# Side-chain swaps in a nanobody designed against DicA

The target was the transcriptional repressor DicA from Providencia.

Target sequence: MNNLVNIFSNEQIGEQIKYKRRLMGLTGKALGDRMKLSQQQISRYERGTQNFTIRRLCEFSIHLNCQIDYLLISRLD

Starting nanobody, numbered sequentially along the chain: EVQLVESGGGLVQPGGSLRLSCAASGRSISDYNMGWFRQAPGQEREFVALISGSDGDTDYSDSAKGRFTISRDNAKNTVYLQMNSLKPEDTGVYFCAAVPSDGVGFQYWGQGTQVTVSS

In silico complex, binder last:
């Protein structure tokens, strides 16, 4: 049985953020401008090379107009 | 409300090129972020490219990078997708889509144009 920590990897969250951002029609720069983050910082989150705090996840959910649990969905397809 | 009509699809051999057009009416595309999606039979619609209405910044899927170019012409109210070095896996229906700059996700979709890459 996989433990809960493996369900919420940085890579899985980052990929879901990128997926939702693209569905919203936002470039990485555009999302960064809304969140007051650089395009490079957005890229790091989306590639999973940056850890997420709870505060940062909430900020992503607000600017992506979704619930936090949407960002935790693994992209299996 | 904006209406979108795609054209320029067709049959092309591998390695070939096509230029898709998305003519918009009803509203100016300058007020929208514009994108291209594609869908092969039996598969989910997938992101190809987008262009920001505010600054013209672009984003491409990994499969499109280096081969496809999204652009727009505000005077003609038209968005383009130049597709080079086409491969059989690029086969599918290509949809133009629009989201208002202050909107939440792509709300307006064209009917699609078929692209077939086959020898």
């Amino acid at each position: 049985m996989n433990n809960l920590v493996n369900i919420f990897s940085n890579e899985q969250i980052g990929e879901q953020i990128k997926y939702k951002r693209r569905l919203m029609g936002l470039t990485g720069k555009a999302l960064g401008d809304r969140m007051k983050l650089s395009q490079q910082q957005i890229s790091r989150y989306e590639r999973g090379t940056q850890n997420f705090t709870i505060r940062r996840l909430c900020e992503f959910s607000i600017h992506l107009n979704c619930q936090i649990d949407y960002l935790l969905i693994s992209r299996l397809d | 409300e904006v209406q979108l009509v795609e054209s320029g699809g067709g049959l092309v051999q591998p390695g070939g090129s096509l230029r898709l057009s998305c003519a918009a009416s009803g509203r100016s595309i300058s007020d929208y972020n514009m994108g291209w999606f594609r869908q092969a039979p039996g598969q989910e619609r997938e992101f190809v490219a987008l262009i920001s209405g505010s600054d013209g910044d672009t984003d491409y899927s990994d499969s499109a990078k280096g081969r496809f170019t999204i652009s727009r012409d505000n005077a003609k109210n038209t968005v383009y997708l130049q597709m080079n070095s086409l491969k059989p896996e690029d086969t599918g229906v290509y949809f133009c889509a629009a989201v208002p700059s202050d909107g939440v996700g792509f709300q307006y979709w064209g009917q699609g144009t078929q692209v077939t890459v086959s020898s």

All structures and binding outcomes described here were computed, not measured.

## Trial 1: D59Y

Asp59, in the nanobody's CDR2, formed salt bridges with Arg21 and Arg22 of the target. With tyrosine in its place, the design ranked far worse than the start. No reliable bound arrangement was found, probably because a bulky, neutral ring could not stand in for a carboxylate beside positively charged arginines.

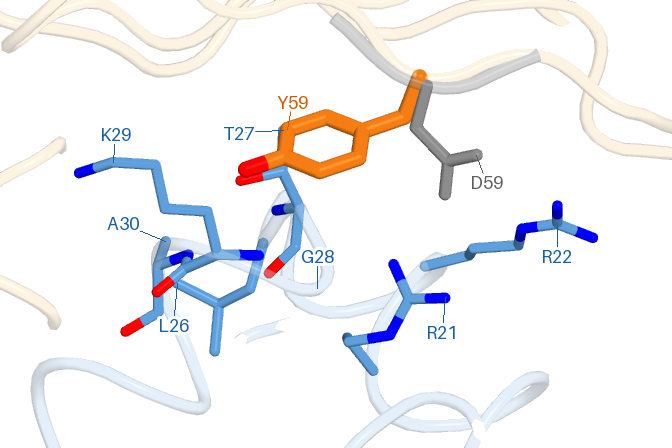
D59Y overlaid on the earlier pose near target Arg21 and Arg22, with the old side chain gray, the new one orange and target residues blue. Throughout, dashed lines are the polar contacts of just the one model drawn; a bond that most other predictions lack is treated as absent in the text.

## Trial 2: D57S

Asp57 in CDR2 hydrogen-bonded to target Thr27 and rested against it. The serine variant ranked about level with the start and was not kept. Ser57 preserved both interactions and also touched target Lys29, suggesting that a small polar group sufficed here without a charge. Elsewhere, binder Asp55 came near the like-charged target Asp33, and binder Phe37 lost contact with target Leu23.

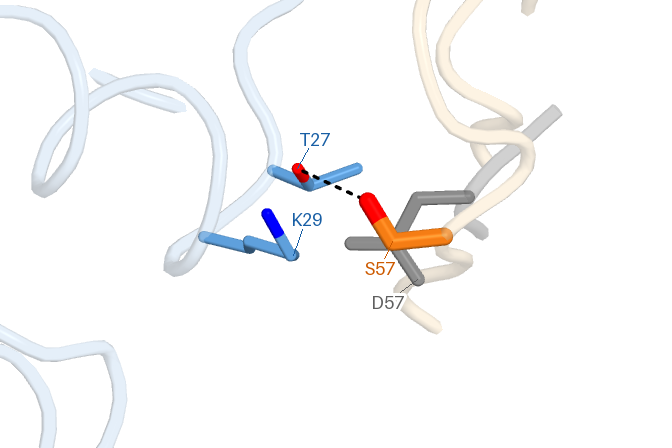
D57S beside Thr27 and Lys29 of the target.

## Trial 3: N33E

Asn33 in CDR1 made a hydrogen bond to the backbone of target Gly25. Swapping it for glutamate was predicted to impair binding severely, and the variant could not be placed with confidence. Glutamate is longer and lacks asparagine's hydrogen-bond donor, so it may have been a poor partner for that backbone.

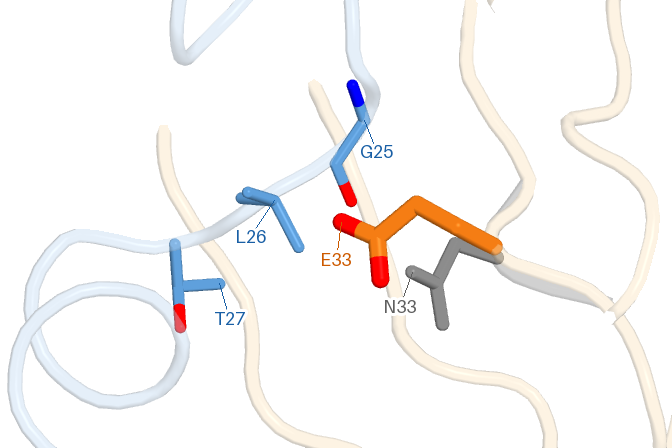
N33E superimposed on the earlier pose, next to target Gly25, Leu26 and Thr27.

## Trial 4: S52R

Ser52 in CDR2 only grazed target Thr27. Arginine there gave a poorer predicted binder than the start, with no dependable model of the complex. A long, positive side chain may have crowded the site or been repelled by the nearby target Lys29.

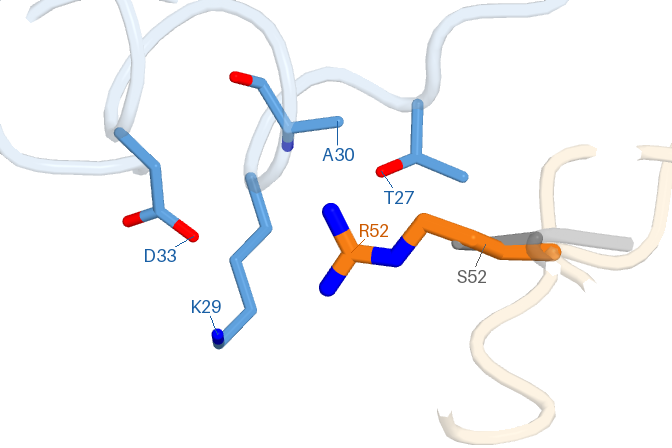
S52R with target Thr27, Lys29, Ala30 and Asp33.

## Trial 5: G53A/D102Y/F106W

Neither Gly53 in CDR2 nor Asp102 in CDR3 had a persistent contact with the target. Phe106, also in CDR3, lay against target Leu23, Met24 and Gly25 and shared a backbone hydrogen bond with Leu23. The combined variant scored above the start and became the best design so far.

Ala53 remained out of steady contact, while Tyr102 brushed target Arg34. Trp106 lay against Leu23 and Gly25 and hydrogen-bonded to the backbone of target Arg22, and binder Phe37 lost its contact with Leu23. Tryptophan's broad ring and polar NH may suit a surface that mixes nonpolar atoms with exposed backbone, but the gain could not be assigned to any single swap.

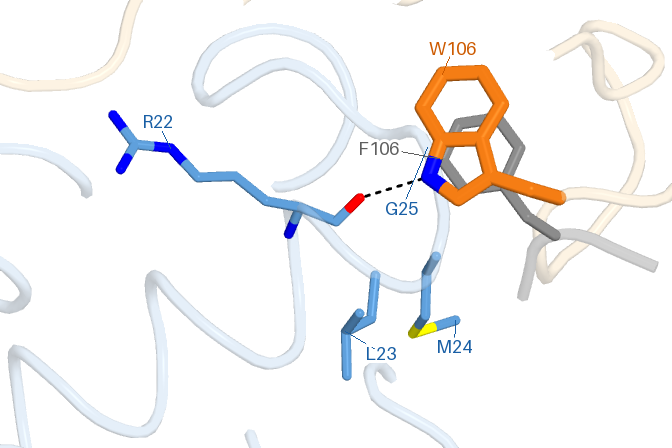
F106W among target Arg22, Leu23, Met24 and Gly25.

## Trial 6: D59P

Proline replaced Asp59, the binder's salt-bridge partner for target Arg21 and Arg22. This variant scored far below the best design so far and had no credible pose. Proline removes the charge and constrains the backbone, and either effect could have contributed.

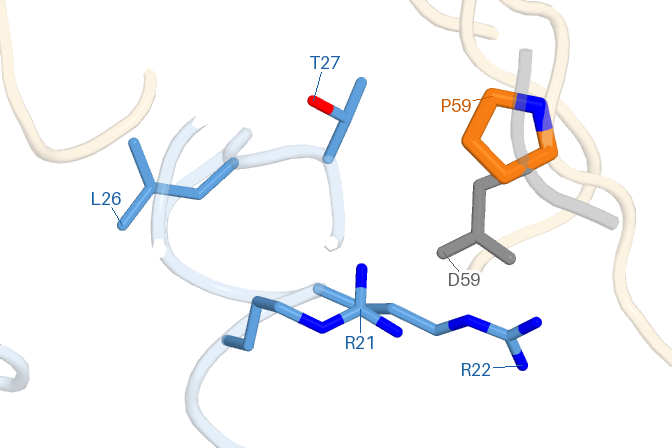
D59P near Arg21, Arg22, Leu26 and Thr27 of the target.

## Trial 7: D59W

Asp59, paired with target Arg21 and Arg22, was next swapped for tryptophan. The design ranked far worse, and its position on the target was uncertain. Aromatic rings can stack against arginine, but as with tyrosine, that possibility apparently did not compensate for the lost charge pairing.

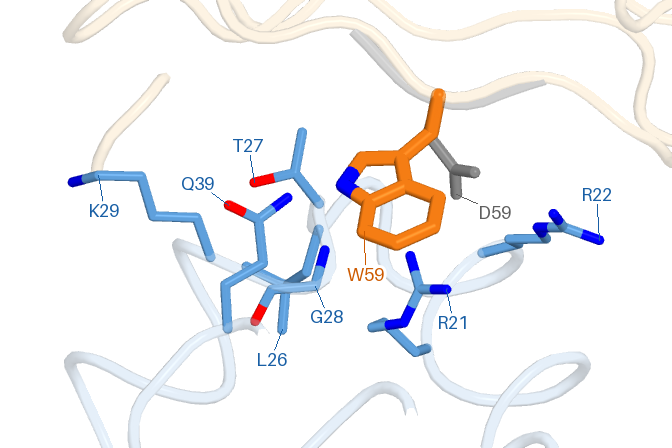
D59W laid over the earlier pose, with target Arg21, Arg22, Lys29 and Gln39 among its neighbours.

## Trial 8: D59N

Asparagine took the place of Asp59, exchanging the carboxylate that faced target Arg21 and Arg22 for an amide. The result was a much poorer predicted binder without a well-defined pose. Because asparagine nearly matches aspartate in size and shape, this trial pointed most directly to the negative charge as the property that mattered.

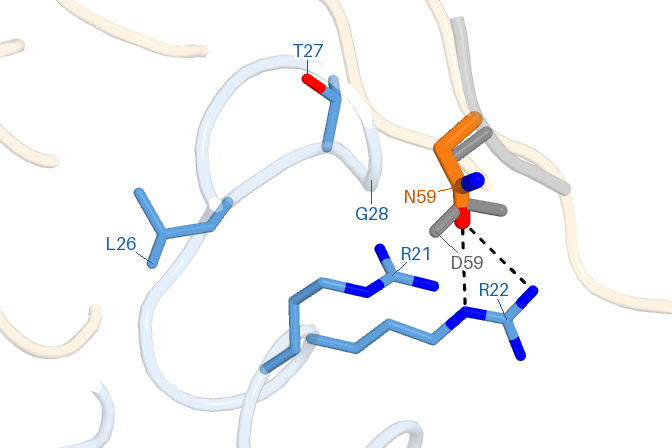
D59N alongside target Arg21, Arg22 and Thr27.

## Trial 9: L50K

Leu50 in CDR2 covered the target loop formed by Gly25, Leu26 and Thr27. Lysine at this position was predicted to impair binding greatly, and no convincing complex emerged. The swap probably traded a close-fitting nonpolar contact for a charge that was costly to bury, especially on an already basic part of the target.

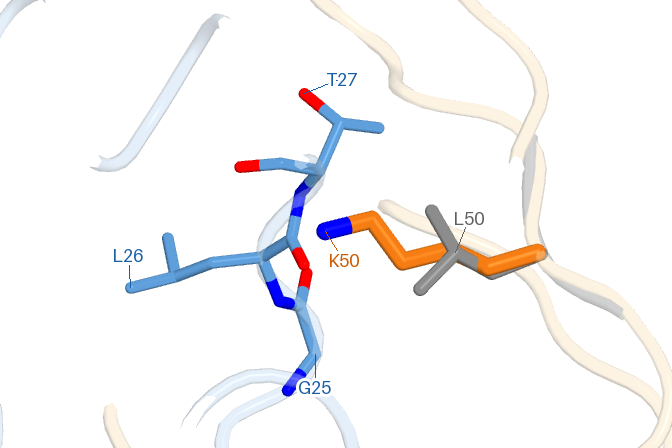
L50K placed on the earlier pose against target Gly25, Leu26 and Thr27.

## Trial 10: D59R

This swap reversed the charge of Asp59, which formed salt bridges with target Arg21 and Arg22. It ranked far below the best design so far, and the binder found no reliable placement. Beyond removing the attraction, arginine would be expected to repel both former partners.

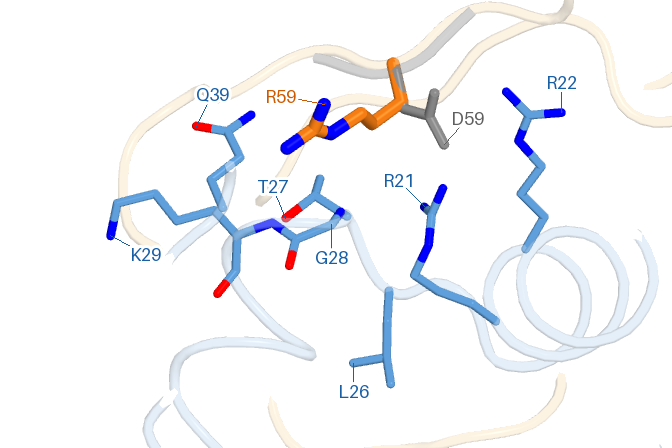
D59R overlaid on the earlier pose near target Arg21, Arg22 and Lys29.

## Trial 11: S52D

Ser52, in marginal contact with target Thr27, was changed to aspartate. The swap was predicted to improve binding and was carried forward with those of trial 5.

Asp52 itself touched target Thr27 and Ala30 only lightly. Nearby, binder Asp57 gained a hydrogen bond to Thr27 and contact with target Lys29, while binder Asp59 settled against Thr27. A short acidic residue may have helped seat CDR2 on this basic surface. That would also fit the poorer result with arginine, although Asp52 formed no salt bridge of its own.

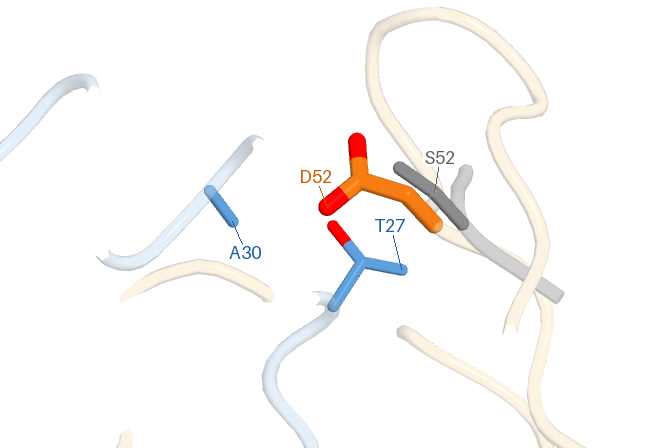
S52D beside target Thr27 and Ala30.

## Trial 12: W106T

Trp106 in CDR3 rested on target Leu23 and Gly25 and hydrogen-bonded to the backbone of target Arg22. With threonine instead, the design scored below the best design so far.

Thr106 made no lasting contact with the target, and binder Asp57 lost its contact with target Lys29. Binder Phe37 now met Leu23 and binder Val99 met target Met24, apparently without making up the loss. Threonine was probably too short to reach the surface that both phenylalanine and tryptophan had covered.

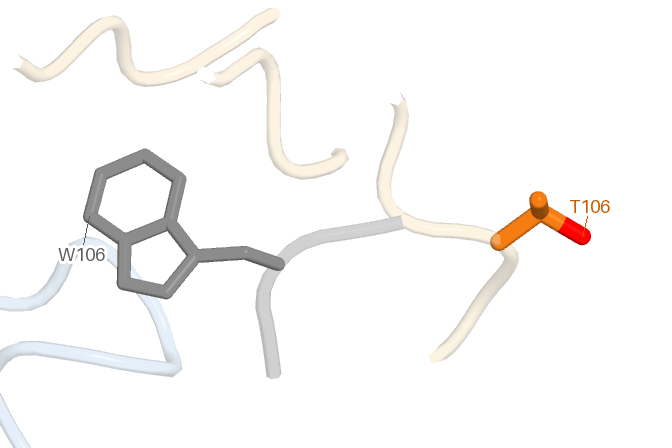
W106T, with the earlier binder laid onto the new pose and no target residue near enough to be drawn.

## Trial 13: D59W

Tryptophan was tried again at binder position 59, where the aspartate now touched target Thr27 as well as pairing with Arg21 and Arg22. Once more the variant ranked far worse and lacked a trustworthy pose. The added acid at position 52 evidently could not substitute for one placed directly at the arginines.

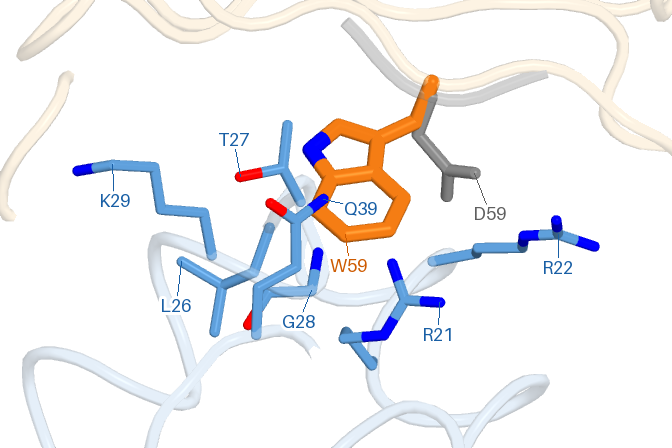
D59W superimposed on the earlier pose, near target Arg21, Arg22 and Thr27.

## Trial 14: N33T/T58R/D59T

Binder Asn33 hydrogen-bonded to the backbone of target Gly25, and Thr58 in CDR2 just touched target Thr27. Asp59 lay against Thr27 and formed its salt bridges with target Arg21 and Arg22. Changing all three produced a far poorer predicted binder.

The nanobody adopted a different pose, in which Thr33 and Arg58 had no steady contacts and Thr59 lay against target Tyr19 and hydrogen-bonded to Arg22. Losing Asp59 could have been enough to explain the result, given the earlier trials, but the individual effects were not separated.

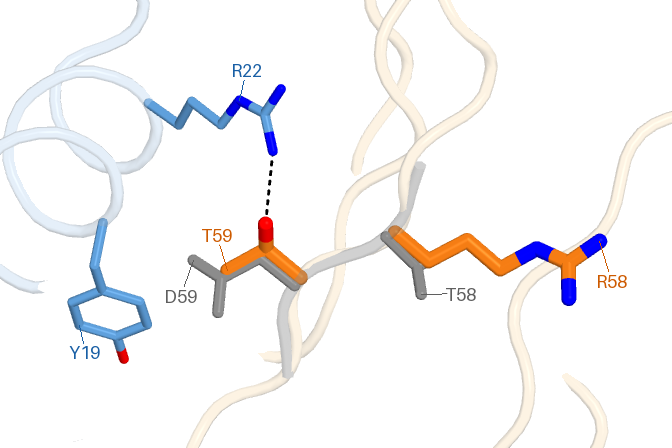
D59T and T58R near target Tyr19 and Arg22, with the earlier binder laid onto the new pose.

## Trial 15: N33E

Binder Asn33, still hydrogen-bonded to the backbone of target Gly25, was again replaced by glutamate. The variant scored far below the best design so far. This time a pose was obtained, in which Glu33 only skimmed Gly25 and the hydrogen bond was gone. Added negative charge thus seemed to help only in particular places, and this site appeared to favor the shorter, neutral amide.

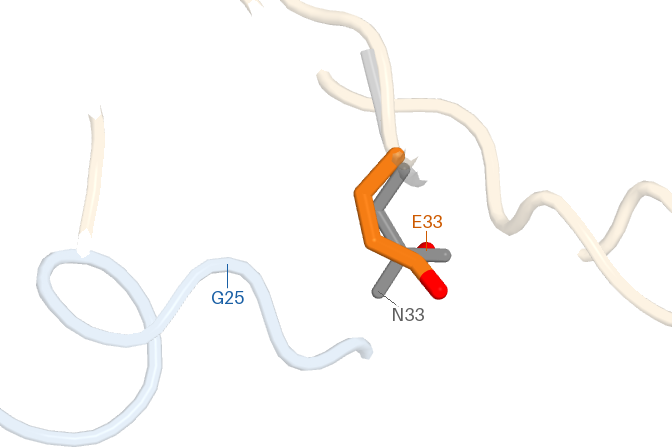
N33E next to Gly25 of the target.

## Trial 16: Y102F

Tyr102 in CDR3 made slight contact with target Arg34. Removing its hydroxyl left the ranking essentially unchanged, and tyrosine was retained. Phe102 hydrogen-bonded to Arg34 through its backbone, while binder Asp59 lost contact with target Thr27. The hydroxyl therefore seemed to contribute little.

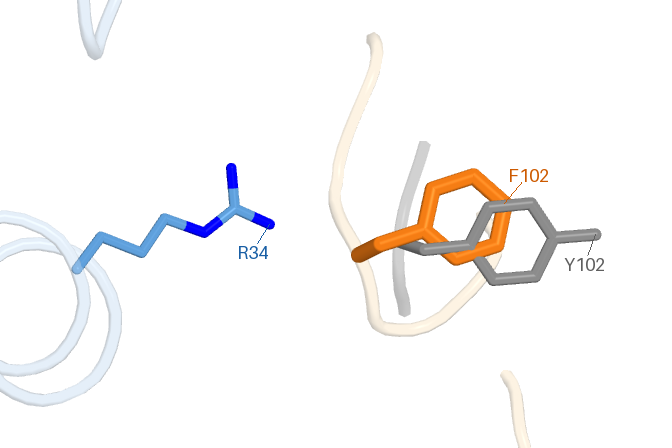
Y102F beside target Arg34.

## Trial 17: D57T/D59Q/G105M

Binder Asp57 hydrogen-bonded to target Thr27 and touched both it and Lys29, while Asp59 touched Thr27 and paired with target Arg21 and Arg22. Gly105 in CDR3 shared a backbone hydrogen bond with target Met24. Together, the swaps were predicted to impair binding severely, and no pose could be assigned with confidence. Neutralizing position 59 was the likeliest cause, although threonine at 57 or the added bulk at 105 may also have contributed.

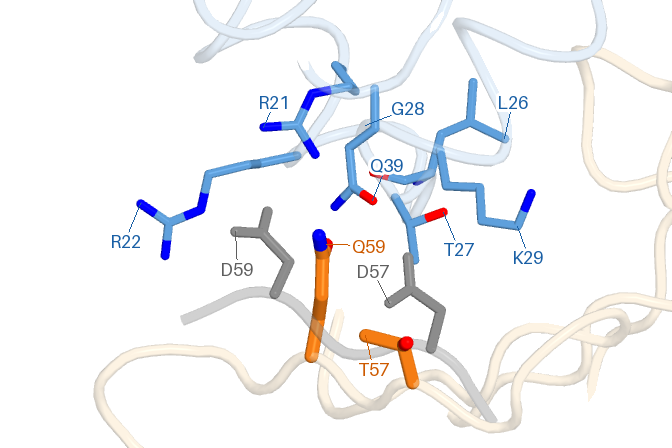
D59Q and D57T near target Arg21, Arg22, Thr27 and Lys29.

## Trial 18: V104G

Val104 in CDR3, which had touched target Asn65 in the starting design, now rested on target Met24. The glycine variant ranked better than the best design so far and replaced it.

Gly104 kept only a faint contact with Met24, but binder Tyr102 gained a backbone hydrogen bond to target Arg34, and binder Trp106 gained a hydrogen bond to the backbone of target Leu23. Removing a branched side chain may have freed the loop to settle its other residues against the target.

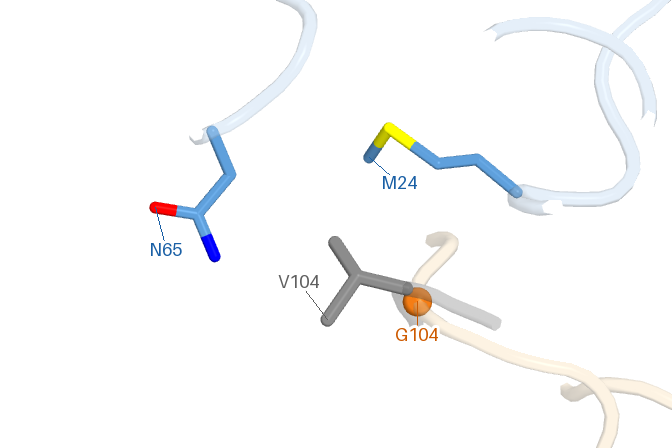
V104G with target Met24 and Asn65.

## The final design and what the target favors

The design from trial 18 was the best overall. It carried S52D/G53A/D102Y/V104G/F106W, ranked far better than the start and had a confidently predicted interface.

Final sequence: EVQLVESGGGLVQPGGSLRLSCAASGRSISDYNMGWFRQAPGQEREFVALIDASDGDTDYSDSAKGRFTISRDNAKNTVYLQMNSLKPEDTGVYFCAAVPSYGGGWQYWGQGTQVTVSS

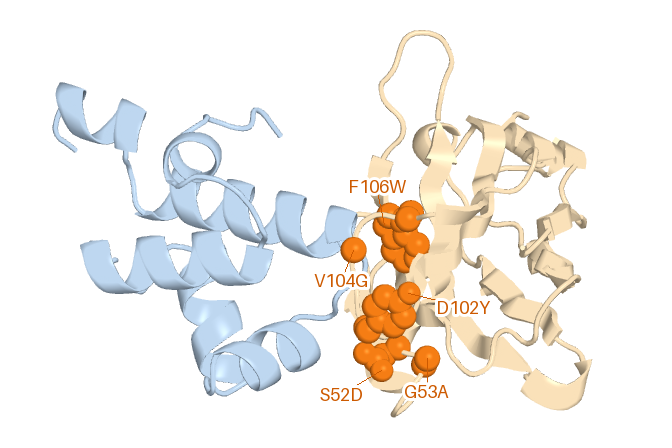
The final complex, with the target pale blue, the binder pale orange and side chains that differ from the start shown as orange spheres.

The predictions favored a binder that met the target's stretch from Arg21 to Lys29 with well-placed acids and close contact along the exposed backbone. The clearest preference was for aspartate at binder position 59, facing target Arg21 and Arg22. Binder Asn33 and Leu50 supplied a neutral hydrogen-bonding group and a nonpolar surface for the loop from Gly25 to Thr27. Position 57 accepted either aspartate or serine, and position 52 did best with aspartate.

In CDR3, the predictions favored a large aromatic residue at 106 over target Leu23 and Gly25, glycine over valine at 104, and tyrosine or phenylalanine about equally at 102. The final model also paired binder Asp55 with target Lys29 and Glu44 with target Arg75, and set binder Phe47 and the Tyr60 backbone against Arg22, although none of these positions was varied. The changes to avoid, according to the predictions, were loss of the charge at 59, positive residues at 50 or 52, glutamate at 33 and a small side chain such as threonine at 106.